Designing a minibinder against a conserved Tepidicaulis protein

A surface that mixes hydrocarbon with charge poses a chemical problem. Covering nonpolar side chains releases water and tends to favor association, but any polar group covered along with them needs a new partner to replace the water it loses. The target here, a conserved protein from Tepidicaulis, has such a site, formed by a helix, neighboring strands and several loops.

The target sequence is: MTATPTFTIFILLRAAAPWLRLTHEERRKAASAAFAPWMENHPDAKIRYFDAEAFSGRCSDILQIETNNLAAHCGLMDRLRDSDLFTVPYYELIDIIPSVEDTFRAGNLAA

The starting minibinder, 90 residues long, is: MAERFRRYRGNEEDRHEALKEVLAEAAEMARGNPPLQEFFRQLLEAAKQHGPRVIEDIIRMLASVERGLERSGSFPELAELLRAFLEAMR

The two are predicted to dock like this:
Amino acid sequence: MTATPTFTIFILLRAAAPWLRLTHEERRKAASAAFAPWMENHPDAKIRYFDAEAFSGRCSDILQIETNNLAAHCGLMDRLRDSDLFTVPYYELIDIIPSVEDTFRAGNLAA
Amino acid sequence: MAERFRRYRGNEEDRHEALKEVLAEAAEMARGNPPLQEFFRQLLEAAKQHGPRVIEDIIRMLASVERGLERSGSFPELAELLRAFLEAMR
């Protein structure tokens, strides 16, 4: 098959003080405002969130985005840059790490 | 290689053109790793579609790739291209 690969993009974030002062409801509203419009237009994309605060001195949070459409990913980042998440700011962007899922190469690590 | 990108330091349009040139060349240099080649092709399309607004996000991803290529020793000419471009964009 010549299917387009699925990319997994890890976005490392550091929560800023304004975010830490928000209630759970306020955080939910801010995240929804930033992501929901984009997600409505990209139902095939998968976004997961990971709390890294207890595990990393580098970042407090990690977003995992799976997509076969990097133009859509770049559109998400452009939207996020204009959102409260990055303008207040609630978060600092630490790194963007692209990857591909290597289900085929899982055997290579065993070899 | 660094001298190649000096004319693109000044303004957003020049940086955007340099980015598209680098992405097209990187896609060609990534022959032998089809997922990596497709990565560069899709970033080129993203740069065309979104214009200069995506330069910084793509640069961050290119920096991550360059560090990976340097660490692995894979695709040394591609790593050199990316390094020269990233230096010029600082």

All structures and outcomes here are computed predictions, and none has been checked by experiment. Each design makes an edit to the parent sequence, meaning the best binder so far, and the edit is carried forward only if it improves the prediction. Target residues are always labelled as such, and all others belong to the binder, which meets the target through its helices 3 and 4.

1. R60M replaces an arginine in helix 4 that lies against target strand residues L93 and I96. The design is predicted to bind more tightly and becomes the parent sequence. Methionine keeps those contacts and also touches target D95. A likely reason for the gain is that the arginine holds a charge beside nonpolar side chains with no salt bridge to compensate, a cost that a neutral residue avoids.

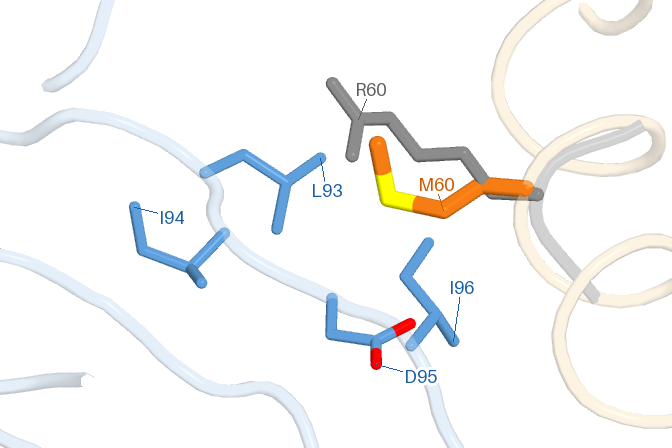
R60M is shown with target L93, I94, D95 and I96, with the old side chain in gray, the new one in orange and the target's residues in blue. Each close-up shows one of several predicted models, with close polar atoms joined by dashes; only those that persist from model to model count as bonds in the text.

2. Y8K puts lysine in place of a helix 1 tyrosine that has no lasting contact with the target. Predicted binding is about the same, so Y8 stays. The lysine does not engage the target either, which probably explains why trading a ring for a charge matters so little.

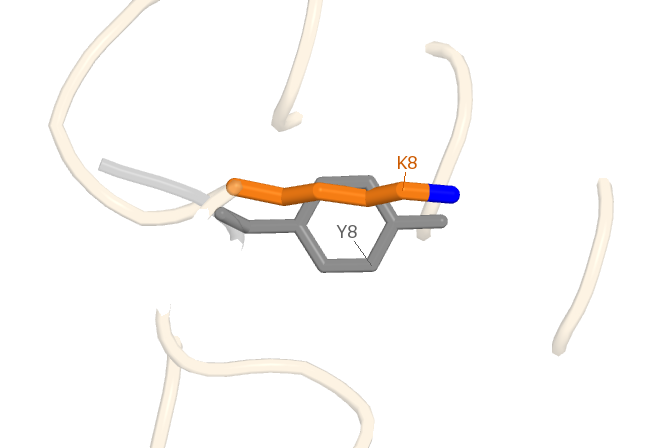
Y8K is shown with no target residue near enough to draw.

3. M61I changes a helix 4 methionine that rests on target I96 and P98. This design is predicted to bind more weakly and is set aside. Isoleucine reaches target I96 but not P98. Elsewhere, H50 gains packing against target A71 and S64 a hydrogen bond to the backbone of target I96, while E38 loses target F7 and M60 loses target D95. The shorter, branched side chain may fit the strand less well than flexible methionine, though so many shifts make a single cause hard to assign.

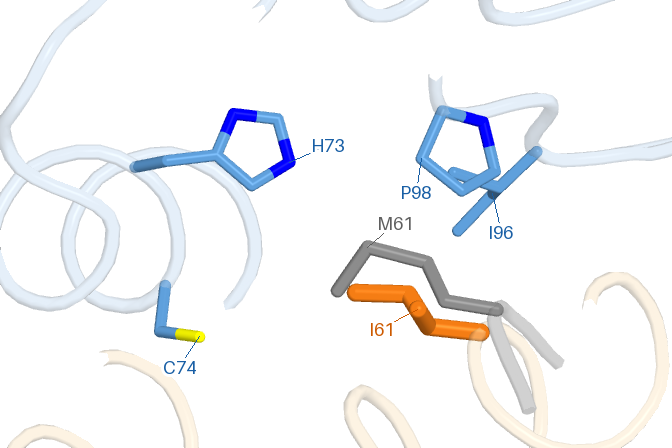
M61I is shown with target H73, C74, I96 and P98.

4. L43M alters a helix 3 leucine that sits against target L70. The prediction is weaker binding, and the leucine is retained. Methionine still touches target L70 and extends to target C74, so the contacts alone do not explain the loss. One possibility is that a more flexible chain gives up more freedom when held in place.

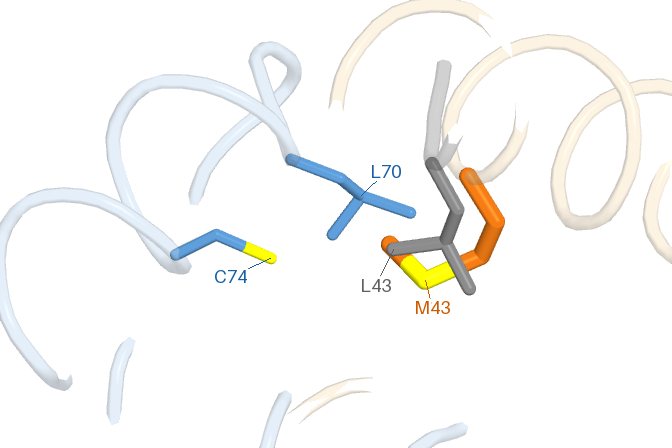
L43M appears beside target L70 and C74.

5. E38Y exchanges a helix 3 glutamate, here touching target P5 and F7, for tyrosine. The design is predicted to bind more weakly, and the edit is dropped. The ring keeps those neighbors and adds target T4. Wider contact evidently does not guarantee a better interface; perhaps this spot beside a target loop accommodates bulk poorly.

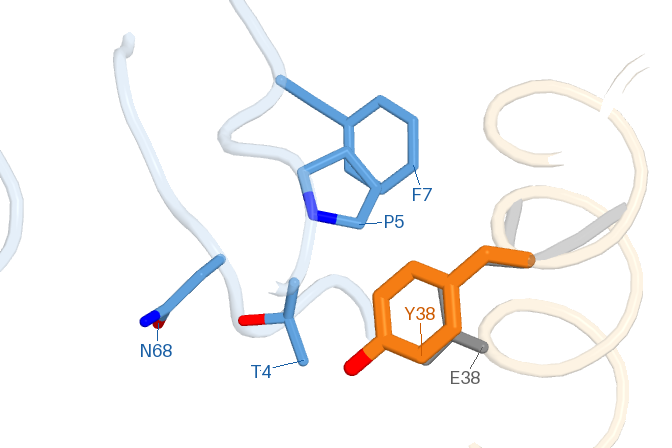
E38Y is shown with target T4, P5, F7 and N68.

6. D57Y replaces a helix 4 aspartate that touches target M77 and R81 and forms a salt bridge with the latter. Binding is predicted to be tighter, and D57Y joins R60M in the parent sequence. Tyrosine hydrogen bonds to target H73 and lies against target H73, C74, M77, L93 and I96. The salt bridge is gone, and R53 now sits near the like charge of target R81. The ring probably outweighs these costs by covering nonpolar surface across the target's helix and strand while also finding a polar partner.

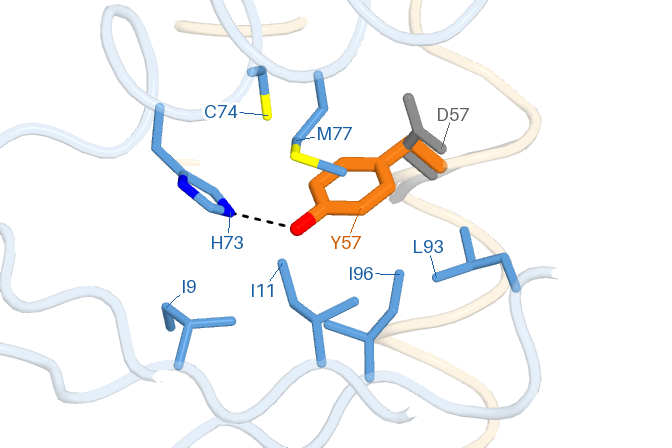
D57Y is shown among target I9, I11, H73, C74, M77, L93 and I96.

7. P35T substitutes threonine for a helix 3 proline that touches target loop residue V100. Predicted binding is essentially unchanged, and the proline stays. Threonine meets target P5 as well as V100, which suggests that another small residue can do the job of the proline ring.

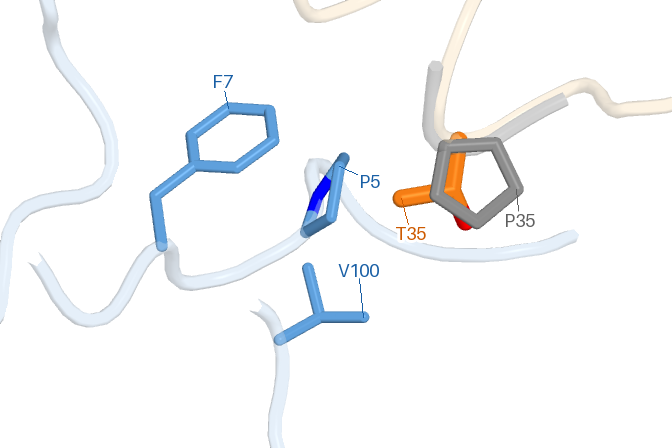
P35T appears with target P5, F7 and V100.

8. D14G removes the side chain of a helix 2 aspartate that makes no consistent contact with the target. The design is predicted to bind about as well as the parent sequence, which is kept. Glycine is likewise uninvolved in the interface. It generally destabilizes helices, but any such cost does not show in this comparison.

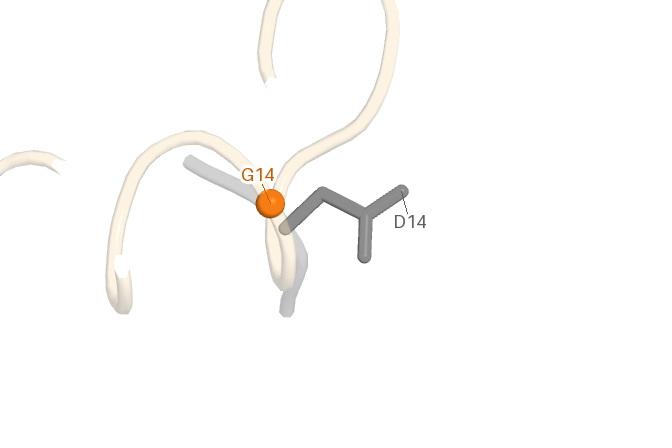
D14G is shown without target residues, since none lies close enough.

9. P35W places tryptophan at the helix 3 position where proline meets target V100. The design is predicted to bind more weakly and is not kept. Tryptophan touches target P5 and V100, just as threonine does, so the identity of the partners cannot account for the difference. Size is the likelier cause, with the large double ring being harder to fit against the target's loops.

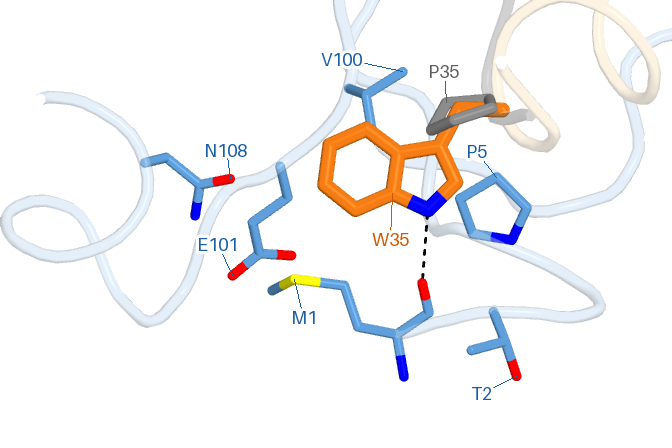
P35W is shown with target M1, T2, P5, V100, E101 and N108.

10. H50L replaces a helix 3 histidine that hydrogen bonds to the backbone of target A71 and lies over target C74 and G75. There is no appreciable change in predicted binding, so H50 remains. Leucine preserves the packing and gives up the hydrogen bond. Either that bond is worth little relative to bonds with water, or the nonpolar side chain makes up for it.

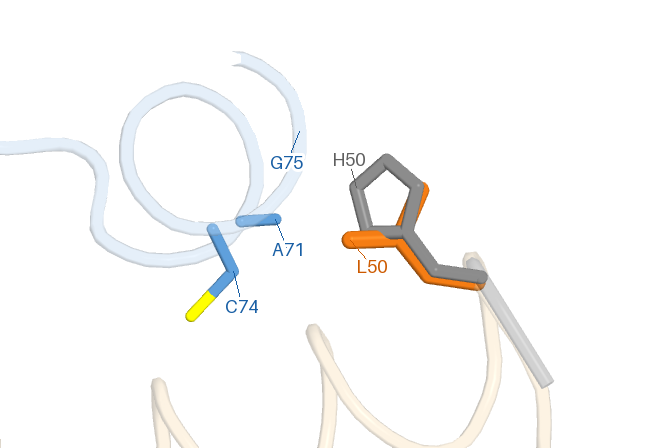
H50L appears beside target A71, C74 and G75.

11. Q42I changes a helix 3 glutamine that hydrogen bonds to the backbone of target N68 and L70 and also leans on that leucine. The design is predicted to bind far more weakly, and Q42 stays. Isoleucine contacts target L70 and A71, but its side chain cannot form hydrogen bonds. It probably covers target backbone groups while leaving them without a partner. Comparison with H50L suggests that hydrogen bonds at one interface can differ greatly in value.

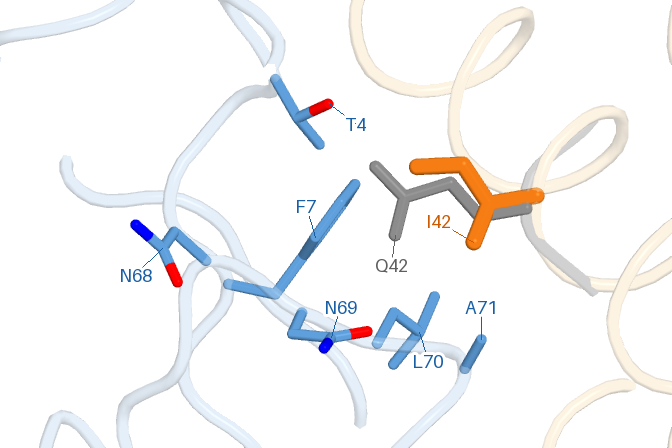
Q42I is shown with target T4, F7, N68, N69, L70 and A71.

12. E38R reverses the charge of the helix 3 glutamate, which touches target P5 in the current parent sequence. Weaker binding is predicted, and the edit is discarded. Arginine lies against target T4 and F7 and hydrogen bonds to the backbone of target P5, none of which explains a loss. Tyrosine and arginine both add bulk and remove the negative charge, so either property could be responsible.

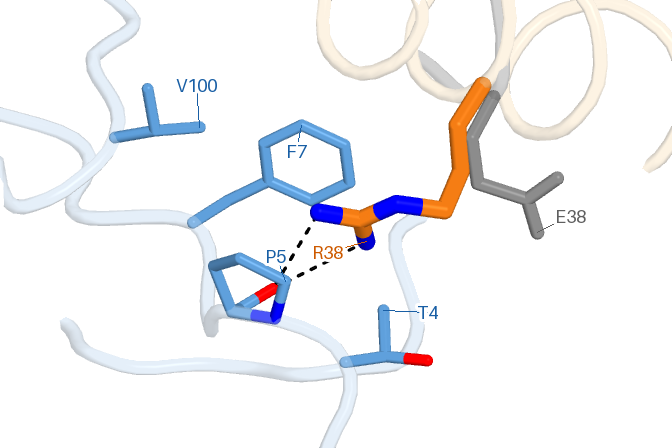
E38R appears with target T4, P5, F7 and V100.

13. L43I swaps the helix 3 leucine next to target L70 for its isomer. Predicted binding holds about level, and the parent sequence keeps leucine. Isoleucine maintains the contact with target L70, although I58 loses touch with target C74. Taken with L43M, this suggests that a compact, branched hydrocarbon suits the position better than a longer, flexible chain.

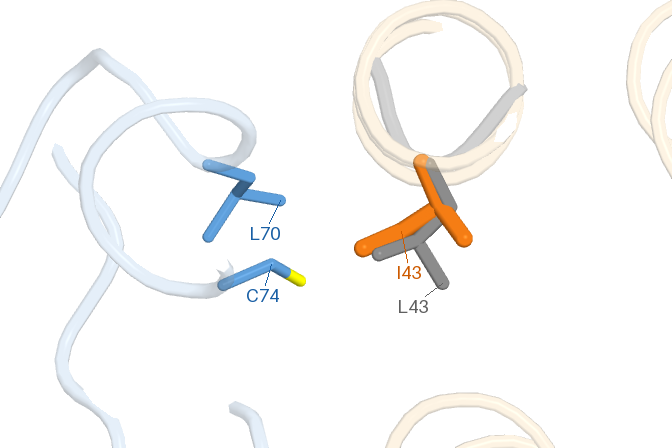
L43I is shown beside target L70 and C74.

14. Y57P replaces the helix 4 tyrosine that hydrogen bonds to target H73 and contacts target H73, C74, M77, L93 and I96. The design is predicted to bind more weakly, so Y57 is retained. Proline touches only target M77. Losing the broad packing and the hydrogen bond is the likely cause, and proline, which lacks a backbone amide hydrogen, may also disturb the helix.

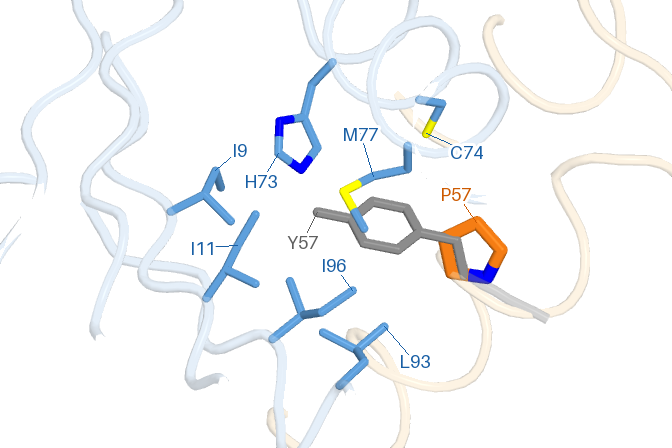
Y57P is shown among target I9, I11, H73, C74, M77, L93 and I96.

15. R67F alters a helix 4 arginine that forms a salt bridge with target D95 while lying near the positive charge of target R58. Predicted binding weakens, and the arginine stays. Phenylalanine finds no stable contact with the target. The edit removes an attraction and a possible repulsion together, and the result suggests that the attraction matters more.

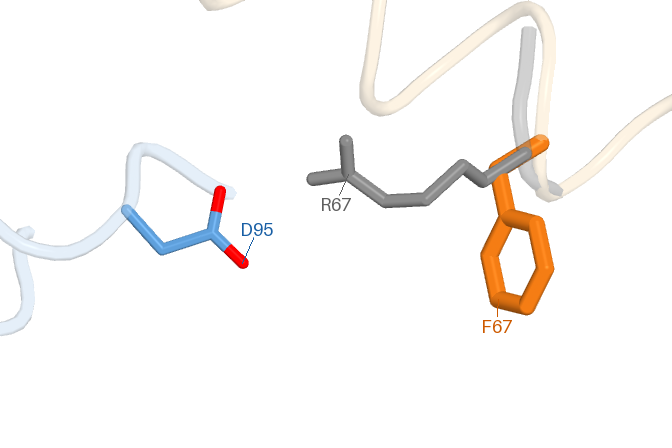
R67F appears with target D95.

16. M60G strips the side chain from the helix 4 methionine that rests on target L93 and I96. The design is predicted to bind about as tightly as before, and M60 is kept. Glycine only grazes target I96, and Y57 loses its contact with target L93. This sharpens the reading of design 1: with Y57 present, at least, methionine's packing appears dispensable, so the earlier gain may have come mainly from removing arginine.

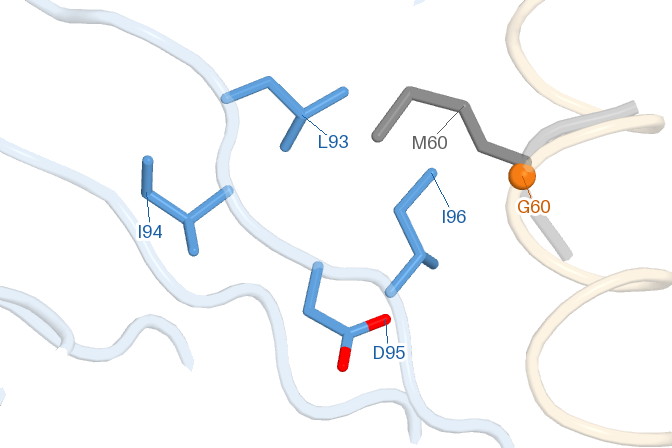
M60G is shown with target L93, I94, D95 and I96.

17. P35V puts valine in place of the helix 3 proline that contacts target V100. The prediction shows no real change in binding, leaving the parent sequence as it is. Valine touches target P5 and V100. Because valine and threonine are similar in shape and both are tolerated, while tryptophan is not, size seems to matter more here than polarity.

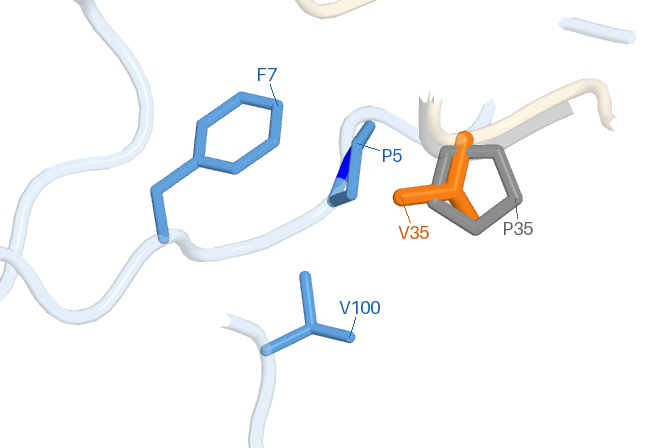
P35V appears beside target P5, F7 and V100.

18. H16L changes a helix 2 histidine with no persistent target contact. Predicted binding is much the same, and the edit is not carried forward. Leucine also stays clear of the target. Y57, I58 and M61 lose their contacts with target L93, C74 and P98, respectively, which suggests that these contacts are marginal. It also cautions against blaming the M61I result on target P98 alone.

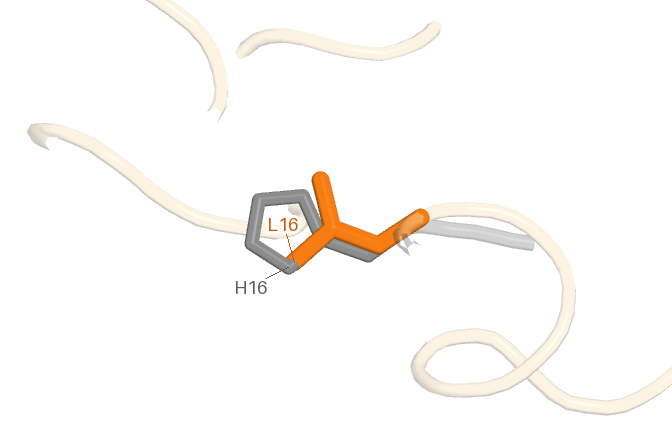
H16L is shown with no target residue within drawing range.

19. L43R introduces arginine where the helix 3 leucine meets target L70. The design is predicted to bind far more weakly and is rejected. The binder can no longer be placed reliably on the target, so there are no new contacts to interpret. A plausible inference is that a long, charged side chain is costly to bury against this nonpolar part of the target helix.

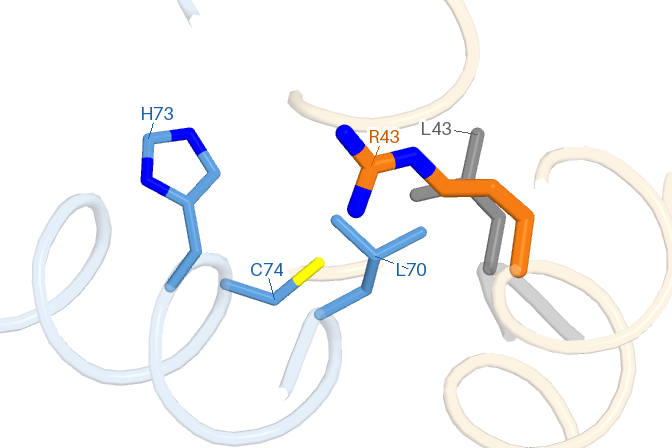
L43R is shown with target L70, H73 and C74.

The best design overall is design 6, which carries R60M and D57Y. It is predicted to bind far more tightly than the starting minibinder, and its interface is modelled with confidence.

Its sequence is: MAERFRRYRGNEEDRHEALKEVLAEAAEMARGNPPLQEFFRQLLEAAKQHGPRVIEYIIMMLASVERGLERSGSFPELAELLRAFLEAMR

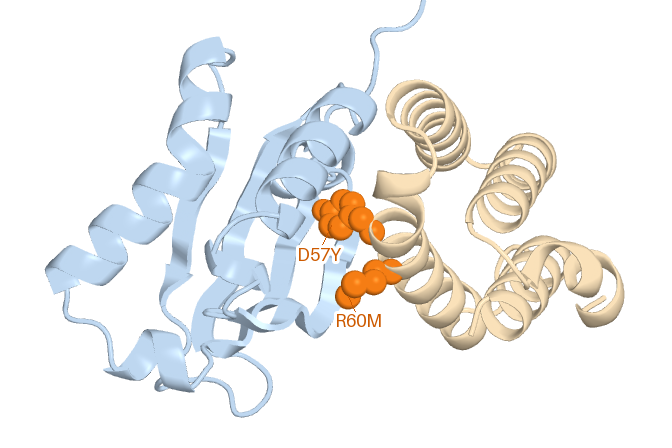
The whole final complex is shown with the target in pale blue, the binder in pale orange and the side chains changed by R60M and D57Y as orange spheres.

For this target, the predictions favor a largely nonpolar binding face with a few well-placed polar groups. On helix 4, they favor tyrosine at 57, spanning the target's helix and strand and hydrogen bonding to target H73, over aspartate or proline. Position 61 does better with methionine than isoleucine, and position 67 with an arginine paired to target D95 than with phenylalanine. At 60, avoiding arginine seems more important than supplying bulk.

On helix 3, the predictions favor glutamine at 42 for its hydrogen bonds to the target backbone, and leucine or isoleucine at 43 against target L70. Isoleucine at 42 and arginine at 43 bring the largest predicted losses, and methionine at 43 is also unfavorable. Position 35 accepts small residues but disfavors tryptophan, position 38 prefers glutamate to tyrosine or arginine, and position 50 takes histidine or leucine.

F39, A46, V54 and I58 add nonpolar packing in the modelled complex, R53 forms salt bridges with target D78 and D82, and S64 hydrogen bonds to the backbone of target I96, but their preferences are untested. The edits at 8, 14 and 16, away from the interface, leave predicted binding about where it is, so the predictions favor attention to the fit and chemistry of helices 3 and 4.